The target is a bacterial universal stress protein, one of a family that helps cells endure harsh conditions.

Its sequence is: MKIIVPSAGPVPDQRTAGYVINIAKRLNAQLVVLRVLMEKETEAVGEQSLSLFIEKGKKEKVPVIGILRRGDIASVIIEVAEEKSVDLIILGVSRGEIVAEWLNAEAMEKTDIPVLIIPKWVPPADRS

The starting minibinder is: RELIRYIAKKNGLYVFEFEPDEPFDVFIKTLKVMLKKIKEGSFKTAEEAIKEYERLREEFKKAQ

The predicted pose of the binder on its target:
Amino acid sequence: MKIIVPSAGPVPDQRTAGYVINIAKRLNAQLVVLRVLMEKETEAVGEQSLSLFIEKGKKEKVPVIGILRRGDIASVIIEVAEEKSVDLIILGVSRGEIVAEWLNAEAMEKTDIPVLIIPKWVPPADRS
Amino acid sequence: RELIRYIAKKNGLYVFEFEPDEPFDVFIKTLKVMLKKIKEGSFKTAEEAIKEYERLREEFKKAQ
């Protein structure tokens, strides 16, 4: 079984990686972590995000492959998911942008791969 | 904490939700069987898949 998860970046991934690795471990799955680089984002920054998943995967004995790509995030996720023959796409919800909303529009038209939407740590409102 | 639930049904796409009150073991066991059945082409319609998901979930809840 193979799972793909898009990386949200090094800081948001600190909360997401452990959660996703636990799911992959419980499903006996290999994890494909995809970082779609922004135009000015360096590969070194992207690799830092992938390293977080890779190191947590080593610790939990979950096989992890990291992939860096550029392009439209929804299109790239679908492309890589089909290229790697993944069985499940995992999407998190973030404060700034709902990746699930974007991918859902594209995935509905182009793929039959099931999608799992998981909760992401959302901090309380700043005032309380 | 509010969980965002999303169900999308287009072109045979299946979206699984994590329910706040559901035991994680029940969720994982149900999901594992469903993913295998989807890969095997066990469902002709999304309605069939939803019915099987709910049946398995209740079965695994009772087995706790």
């Amino acid at each position: 079984m193979k799972i793909i998860v898009p990386s949200a970046g090094p800081v948001p991934d600190q909360r997401t990686a452990g959660y996703v690795i636990n799911i992959a471990k419980r499903l006996n799955a290999q994890l494909v972590v995809l970082r779609v680089l922004m135009e000015k984002e360096t590969e070194a920054v992207g690799e830092q995000s992938l390293s977080l998943f890779i190191e947590k995967g080593k610790k939990e004995k979950v096989p992890v492959i990291g992939i860096l790509r550029r392009g439209d995030i929804a299109s790239v996720i679908i492309e890589v998911a089909e290229e790697k023959s993944v069985d499940l796409i995992i999407l998190g919800v973030s404060r700034g942008e709902i990746v699930a909303e974007w991918l859902n529009a594209e995935a509905m038209e182009k793929t039959d791969i099931p999608v799992l939407i998981i909760p992401k740590w959302v901090p309380p409102a700043d005032r309380s | 904490r509010e969980l965002i639930r999303y169900i999308a049904k287009k072109n045979g796409l299946y979206v699984f939700e994590f329910e706040p009150d559901e035991p994680f073991d029940v969720f994982i066991k149900t999901l594992k069987v469903m993913l295998k059945k989807i890969k095997e082409g066990s469902f002709k319609t999304a309605e069939e898949a939803i019915k099987e998901y709910e049946r398995l979930r209740e079965e695994f809840k009772k087995a706790q």

The site centres on a target strand running from V115 to P119, just after P114. On one side lie the target's helical residues Y19, N22, I23, R26 and L27, with M1 and L88 nearby; on the other is the stretch from V99 to E109. The binder lays its own strand along the target's and rests its second helix against the I23 side.

Every structure and binding effect here comes from computation, not experiment. Each candidate alters the working design, the best so far, and its changes are kept only if predicted binding improves.

Is the Y6L/N11L candidate predicted to bind less well than the starting design? No, about as well. Binder position 6, in the first helix, has no lasting contact with either side chain. At position 11, leucine leaves target E109 for W102 and L103, natural company for a hydrocarbon. The exchange may simply break even, and neither change is kept.

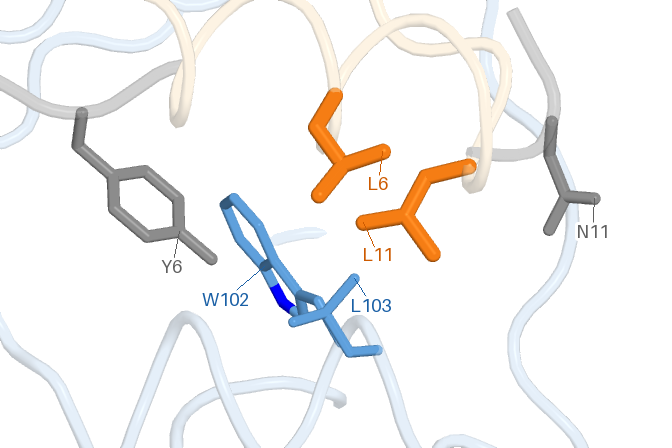
N11L and Y6L, with the old binder overlaid on the new pose, old side chains gray, new ones orange, and target W102 and L103 blue. Dashes in these pictures mark polar contacts in a single prediction; the text follows the consensus of the predictions, so the two can differ.

After L13Q/F27L, does predicted binding go down? No, it goes up instead. In the binder's loop, L13 merely leans on target M108, whereas glutamine hydrogen-bonds to the backbone of L103 and M108 and lies against L103 and E109. In the second helix, binder L27 keeps the phenylalanine's contact with target L116 and adds I23.

Binder V15, I28 and L31 also gain contacts, with target L103, I23 and L116 respectively. Polar anchoring and a closer helix fit could both contribute, and both changes enter the working design.

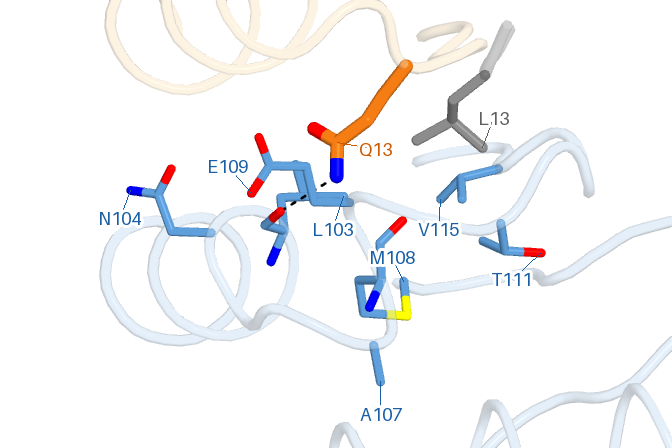
L13Q among target L103, N104, M108 and E109.

Would F24H/I28L be expected to make binding worse or better? Worse. On the binder's second helix, F24 spans target Y19, N22, I23 and R26; histidine keeps only Y19 and a hydrogen bond to N22. Binder L28 adds target L27 to the isoleucine's partners, but binder L27 loses target I23, and binder L31 loses target L27 and L116. The hydrophobic face seems to fit less snugly.

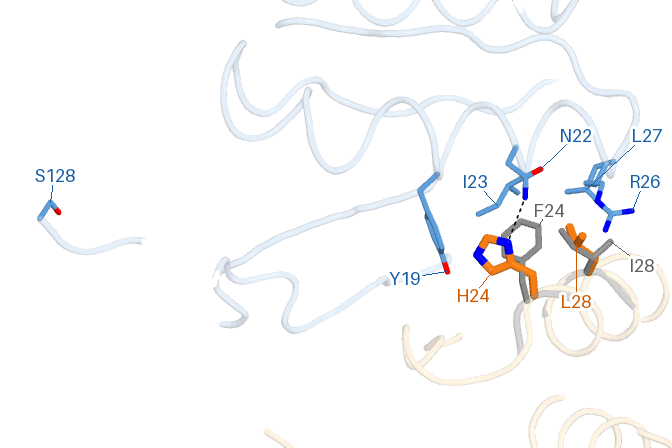
F24H and I28L opposite target Y19, N22, I23, R26 and L27.

Does the V15L/L35F candidate bind less well than the working design in the prediction? Yes, far less well. In the binder's strand, L15 keeps target I117 but trades L103 for V115, and binder N11 and Q13 lose their hydrogen bonds to target N104 and L103. In the second helix, L35 reaches target M1, L88 and P114, while phenylalanine reaches only M1. Either larger side chain may be too bulky for its place.

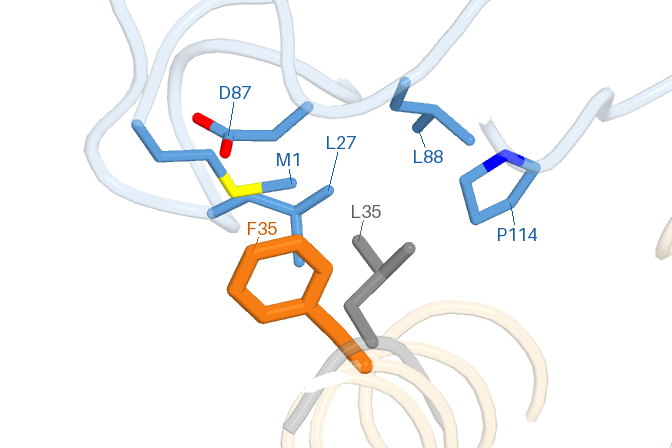
L35F with target M1, L88 and P114.

With F18W/L27Y, does modelled binding fall? Yes, it falls. Just past the binder's strand, tryptophan retains the backbone bond to target I117 and the contact with P119, hydrogen-bonds to Y19, and adds I23 and L116. Tyrosine at binder position 27, however, gives up the leucine's hold on those same residues, I23 and L116. The large rings may compete for room, though their effects cannot be separated.

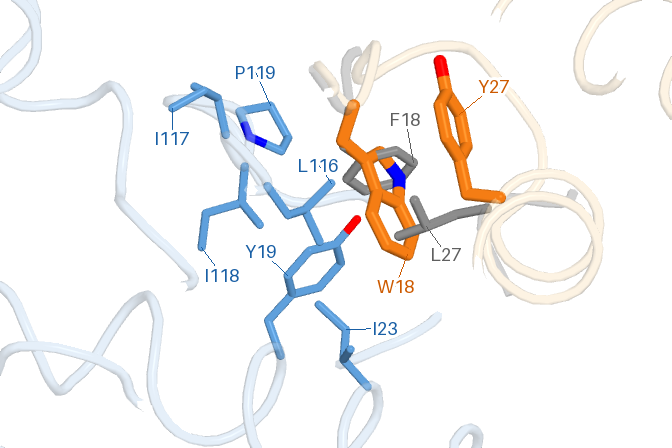
F18W and L27Y near target Y19, I23, L116 and P119.

Hypothetically, would E2D/F24I make predicted binding worse or better? Better. Binder position 2 has no stable contact before or after. I24 stays against target Y19 and N22 but lacks the phenylalanine's reach to I23 and R26, and binder L31 loses target L116. These contacts do not explain the gain. Both changes are carried forward.

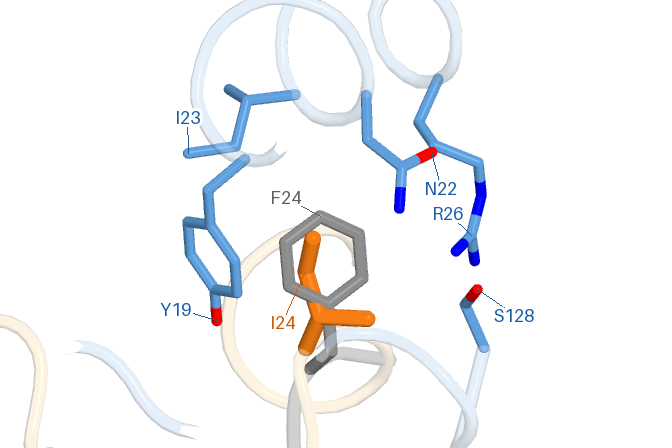
F24I beside target Y19, N22, I23 and R26.

Is the I24R/L35G candidate expected to bind less well than the working design? Yes, far less well, and it cannot be placed reliably on the target, so its contacts are unknown. Binder I24 normally meets target Y19 and N22, and binder L35 meets M1 and P114. Arginine could bring positive charge too near target R26, while glycine removes a hydrophobic side chain and tends to loosen helices.

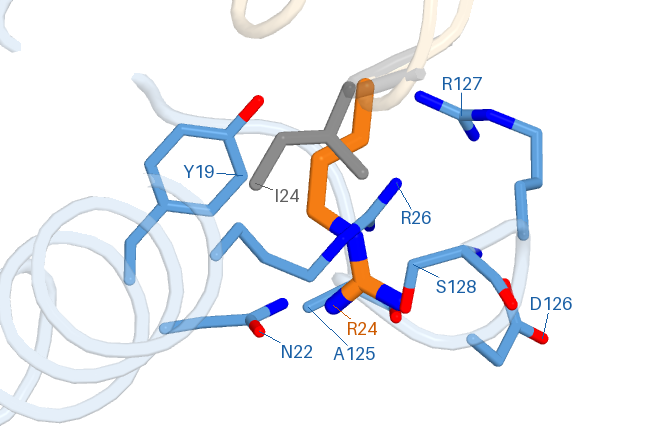
I24R, overlaid on the earlier design's pose, near target Y19, N22, R26 and R127.

After Y14M/F16M, does computed binding drop? No, it stays about level, and the working design stands. Binder position 14 still touches target P114 and pairs with the V115 backbone, and position 16 still pairs with V115 and I117. Those hydrogen bonds belong to the main chain, which may be why flexible methionines can stand in for the rings.

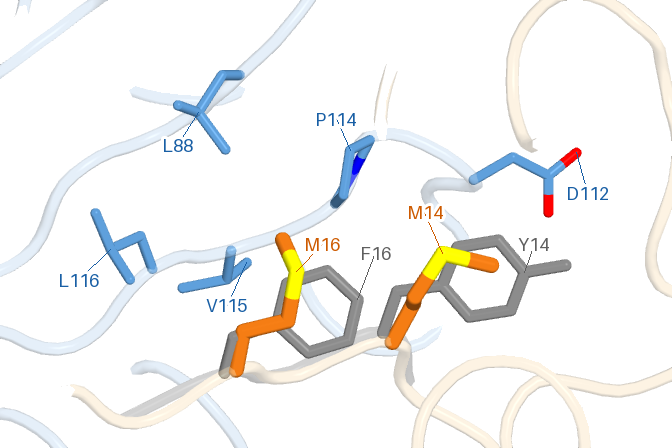
Y14M and F16M along target P114, V115 and L116.

Would E17P/D25S leave the binder worse or better at binding, as modelled? Worse. In the strand, binder E17 lies against target I117, which proline only grazes. In the second helix, binder D25 forms a salt bridge with target R26, which neutral serine hardly reaches. Losing the charge pair may hurt, as may proline's poor fit to a strand, despite a new contact between binder F18 and target I118.

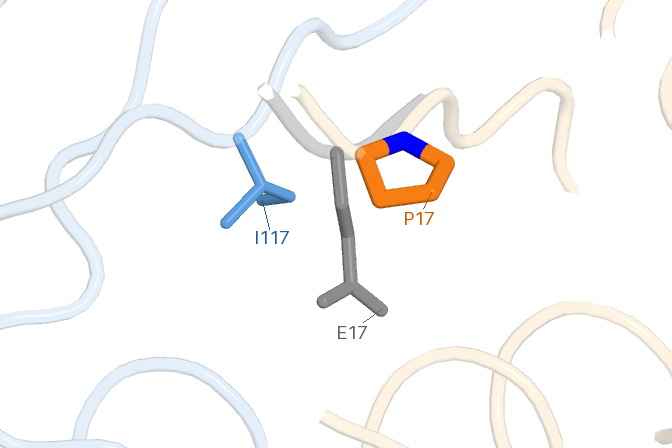
E17P next to target I117.

Is the F16L/I28V candidate predicted to bind less well than the working design? Yes, less well. Binder L16 preserves the strand pairing and adds a contact with target L116. The shorter V28 keeps target R26 and L27 but loses I23, which binder I24 now touches. Position 28 may need the extra carbon, or leucine may suit position 16 poorly.

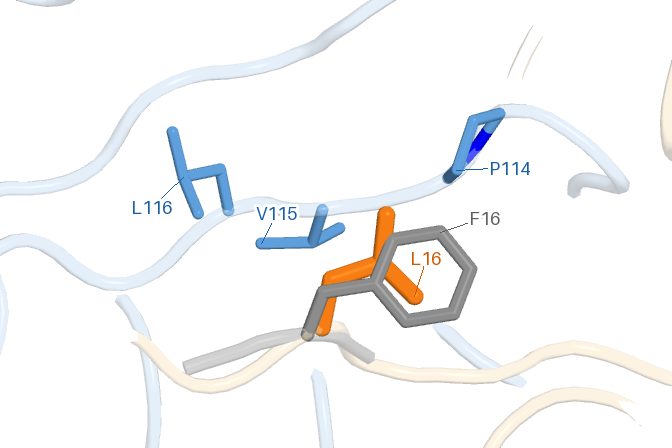
F16L beside target P114, V115 and L116.

Once I7V/F16Y is made, does predicted binding go down? Yes, it goes down. On the binder's first helix, I7 nestles against target A100, L103 and N104, while valine holds none of them. Binder Y16 keeps the backbone bond to target V115 but loses that to I117. The whole binder shifts, and its N11 and Q13 lose their bonds to target N104 and L103. Either change could start this slippage.

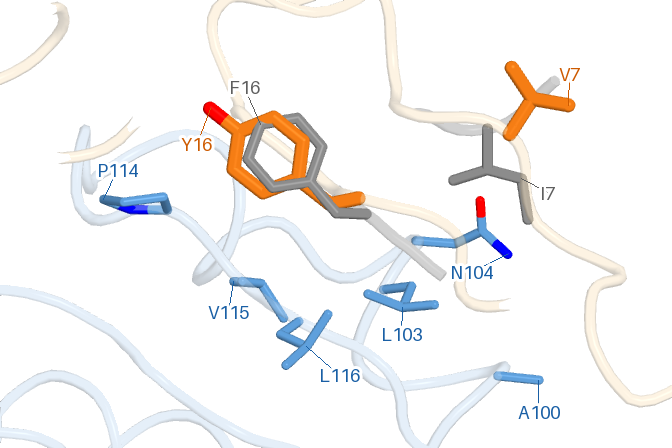
I7V and F16Y with target A100, L103, N104 and P114 to L116.

Should we expect I4M/N11H to make binding worse or better? Worse. Binder I4 touches target V99 and I117, but methionine finds no steady partner. H11 hydrogen-bonds to the target's L103 backbone instead of N104, and binder Q13 loses its own bond there. Binder L3 and I7 also leave target A100, suggesting a less well seated first helix.

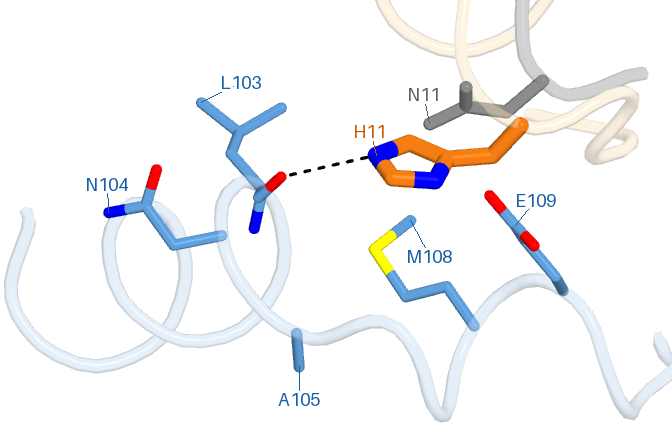
N11H near target L103, N104 and E109.

Does the E22K/K39Y candidate have weaker modelled binding than the working design? Yes, far weaker. Binder E22, in a loop, brushes target R127; lysine reverses the charge and loses that touch. Binder K39 has no steady partner here, whereas tyrosine bonds to the target's D87 backbone and rests against D87 and P114. Although binder Q13 gains contacts too, L3 and I7 lose target A100, and N11 loses N104. The new grip may come at the first helix's expense.

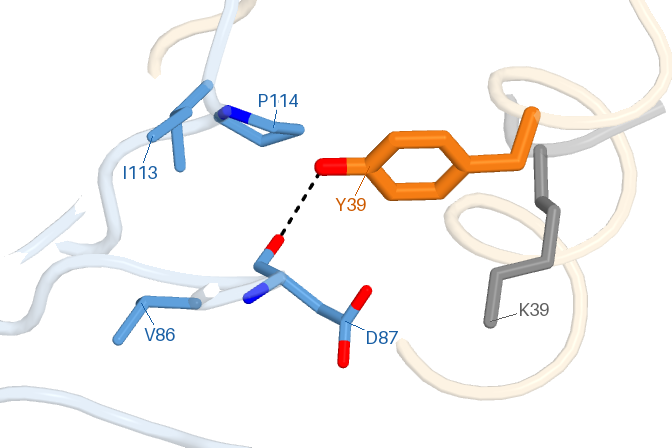
K39Y beside target D87 and P114.

After Y14M/F18M, does predicted binding decline? No, it rises. Binder M14 keeps the tyrosine's contacts with target P114 and V115. M18 retains target Y19, P119 and the backbone bond to I117, and also reaches I118. Binder N11 gains a hydrogen bond to target E109, and binder F16 now meets P114.

A flexible chain may fit position 18 better than a ring, although neither change is tested alone. Both join the working design.

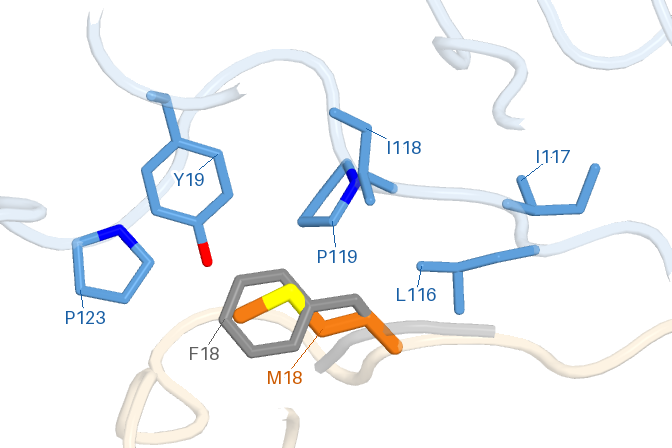
F18M among target Y19, I117, I118 and P119.

Hypothetically, would K32L/I38L make computed binding worse or better? Much worse. On the binder's second helix, position 32 still touches target L27 and position 38 still touches P114. Binder N11 loses its hydrogen bond to target E109, but the contacts hardly account for so large a drop.

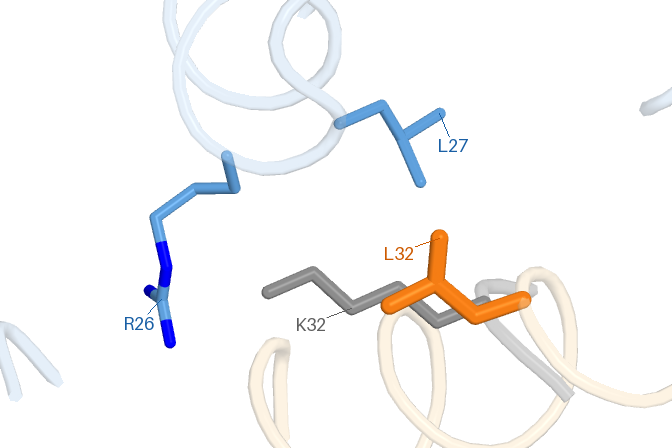
K32L opposite target R26 and L27.

Is the F16V/K32L candidate expected to bind less well than the working design? Yes, less well. Binder V16 keeps the strand pairing but exchanges target P114 for L116, and L32 again keeps target L27. Binder K10 picks up target N104 and E109, while N11 loses its bonds to them and replaces Q13 at the target's L103 backbone. This rearranged network may be poorer, or the recurring K32L may carry a cost.

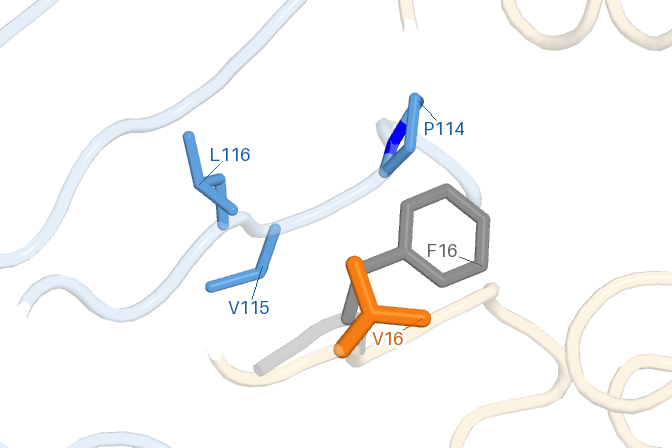
F16V along target P114, V115 and L116.

With E17R/I38F, does modelled binding weaken? Yes, it weakens. Binder R17 still lies against target I117, and F38 against P114. Elsewhere, binder I7 loses target L103 and binder L35 loses L88. The reversed charge in the strand or the larger ring in the helix may disturb the surrounding fit.

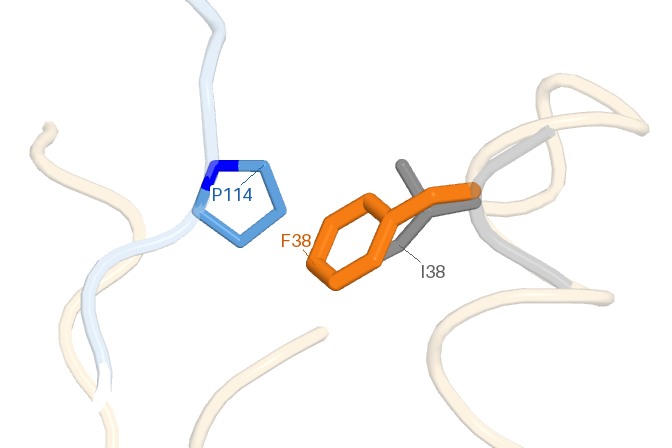
I38F next to target P114.

Would M18Y/L31I make predicted binding worse or better? Worse. Binder Y18 keeps target Y19 and the backbone bond to I117, but loses I118 and P119. Binder I31 adds target L116 to its contact with L27, while binder I24 loses N22. A rigid, polar-tipped ring may fit less well than methionine, though isoleucine's branching could also strain the helix.

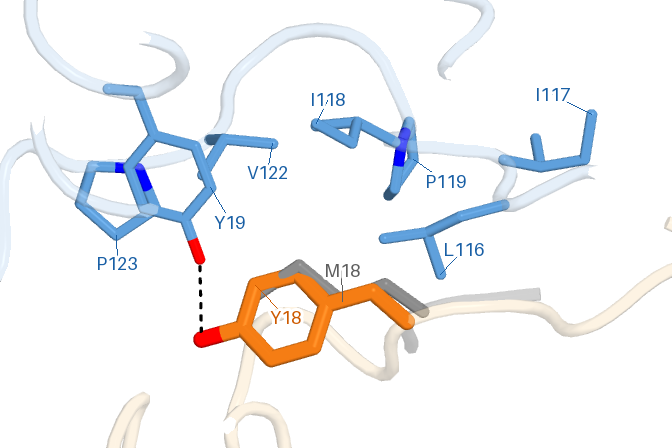
M18Y among target Y19, I117, I118 and P119.

The best design overall carries E2D/L13Q/Y14M/F18M/F24I/F27L. It is predicted to bind far better than the start, and its interface is modelled with confidence.

Its sequence is: RDLIRYIAKKNGQMVFEMEPDEPIDVLIKTLKVMLKKIKEGSFKTAEEAIKEYERLREEFKKAQ

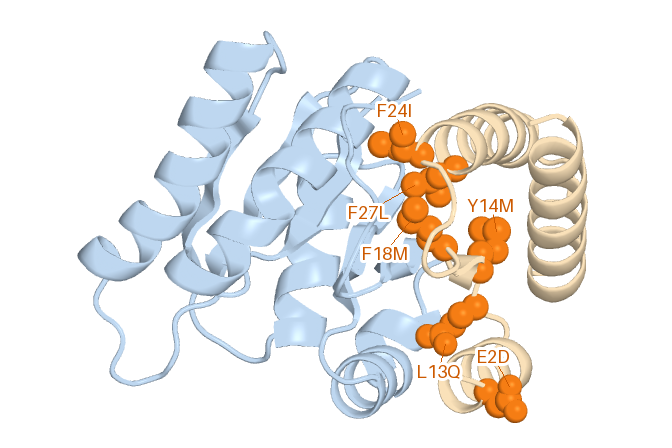
The final complex, with the target pale blue, the binder pale orange, and side chains that differ from the start as orange spheres.

What, then, does this target want from a binder? The predictions favor backbone pairing of binder positions 14, 16 and 18 with target V115 and I117. Methionine serves at 14 and 18, compact valine at 15, and phenylalanine at 16, where methionine also seems tolerated. On one flank, they favor isoleucines at binder positions 4 and 7, with the amides N11 and Q13 bonding to target N104, E109 and the backbone of L103 and M108.

On the other flank, they favor an aliphatic helix face. Binder I24, L27, I28 and L31 cover the target helix from Y19 to L27, binder L35 and I38 meet target M1, L88 and P114, binder D25 pairs with target R26, and binder K32 lies against target L27.

The predictions discourage rings at binder positions 27, 35 and 38, shorter side chains at 7 and 28, proline in the strand, glycine at 35, leucine at 32, and positive charge at 17, 22 or 24. Each of these lessons comes from paired changes, so any single one is tentative. Repeatedly, a new local contact accompanies weaker predicted binding when contacts elsewhere are lost.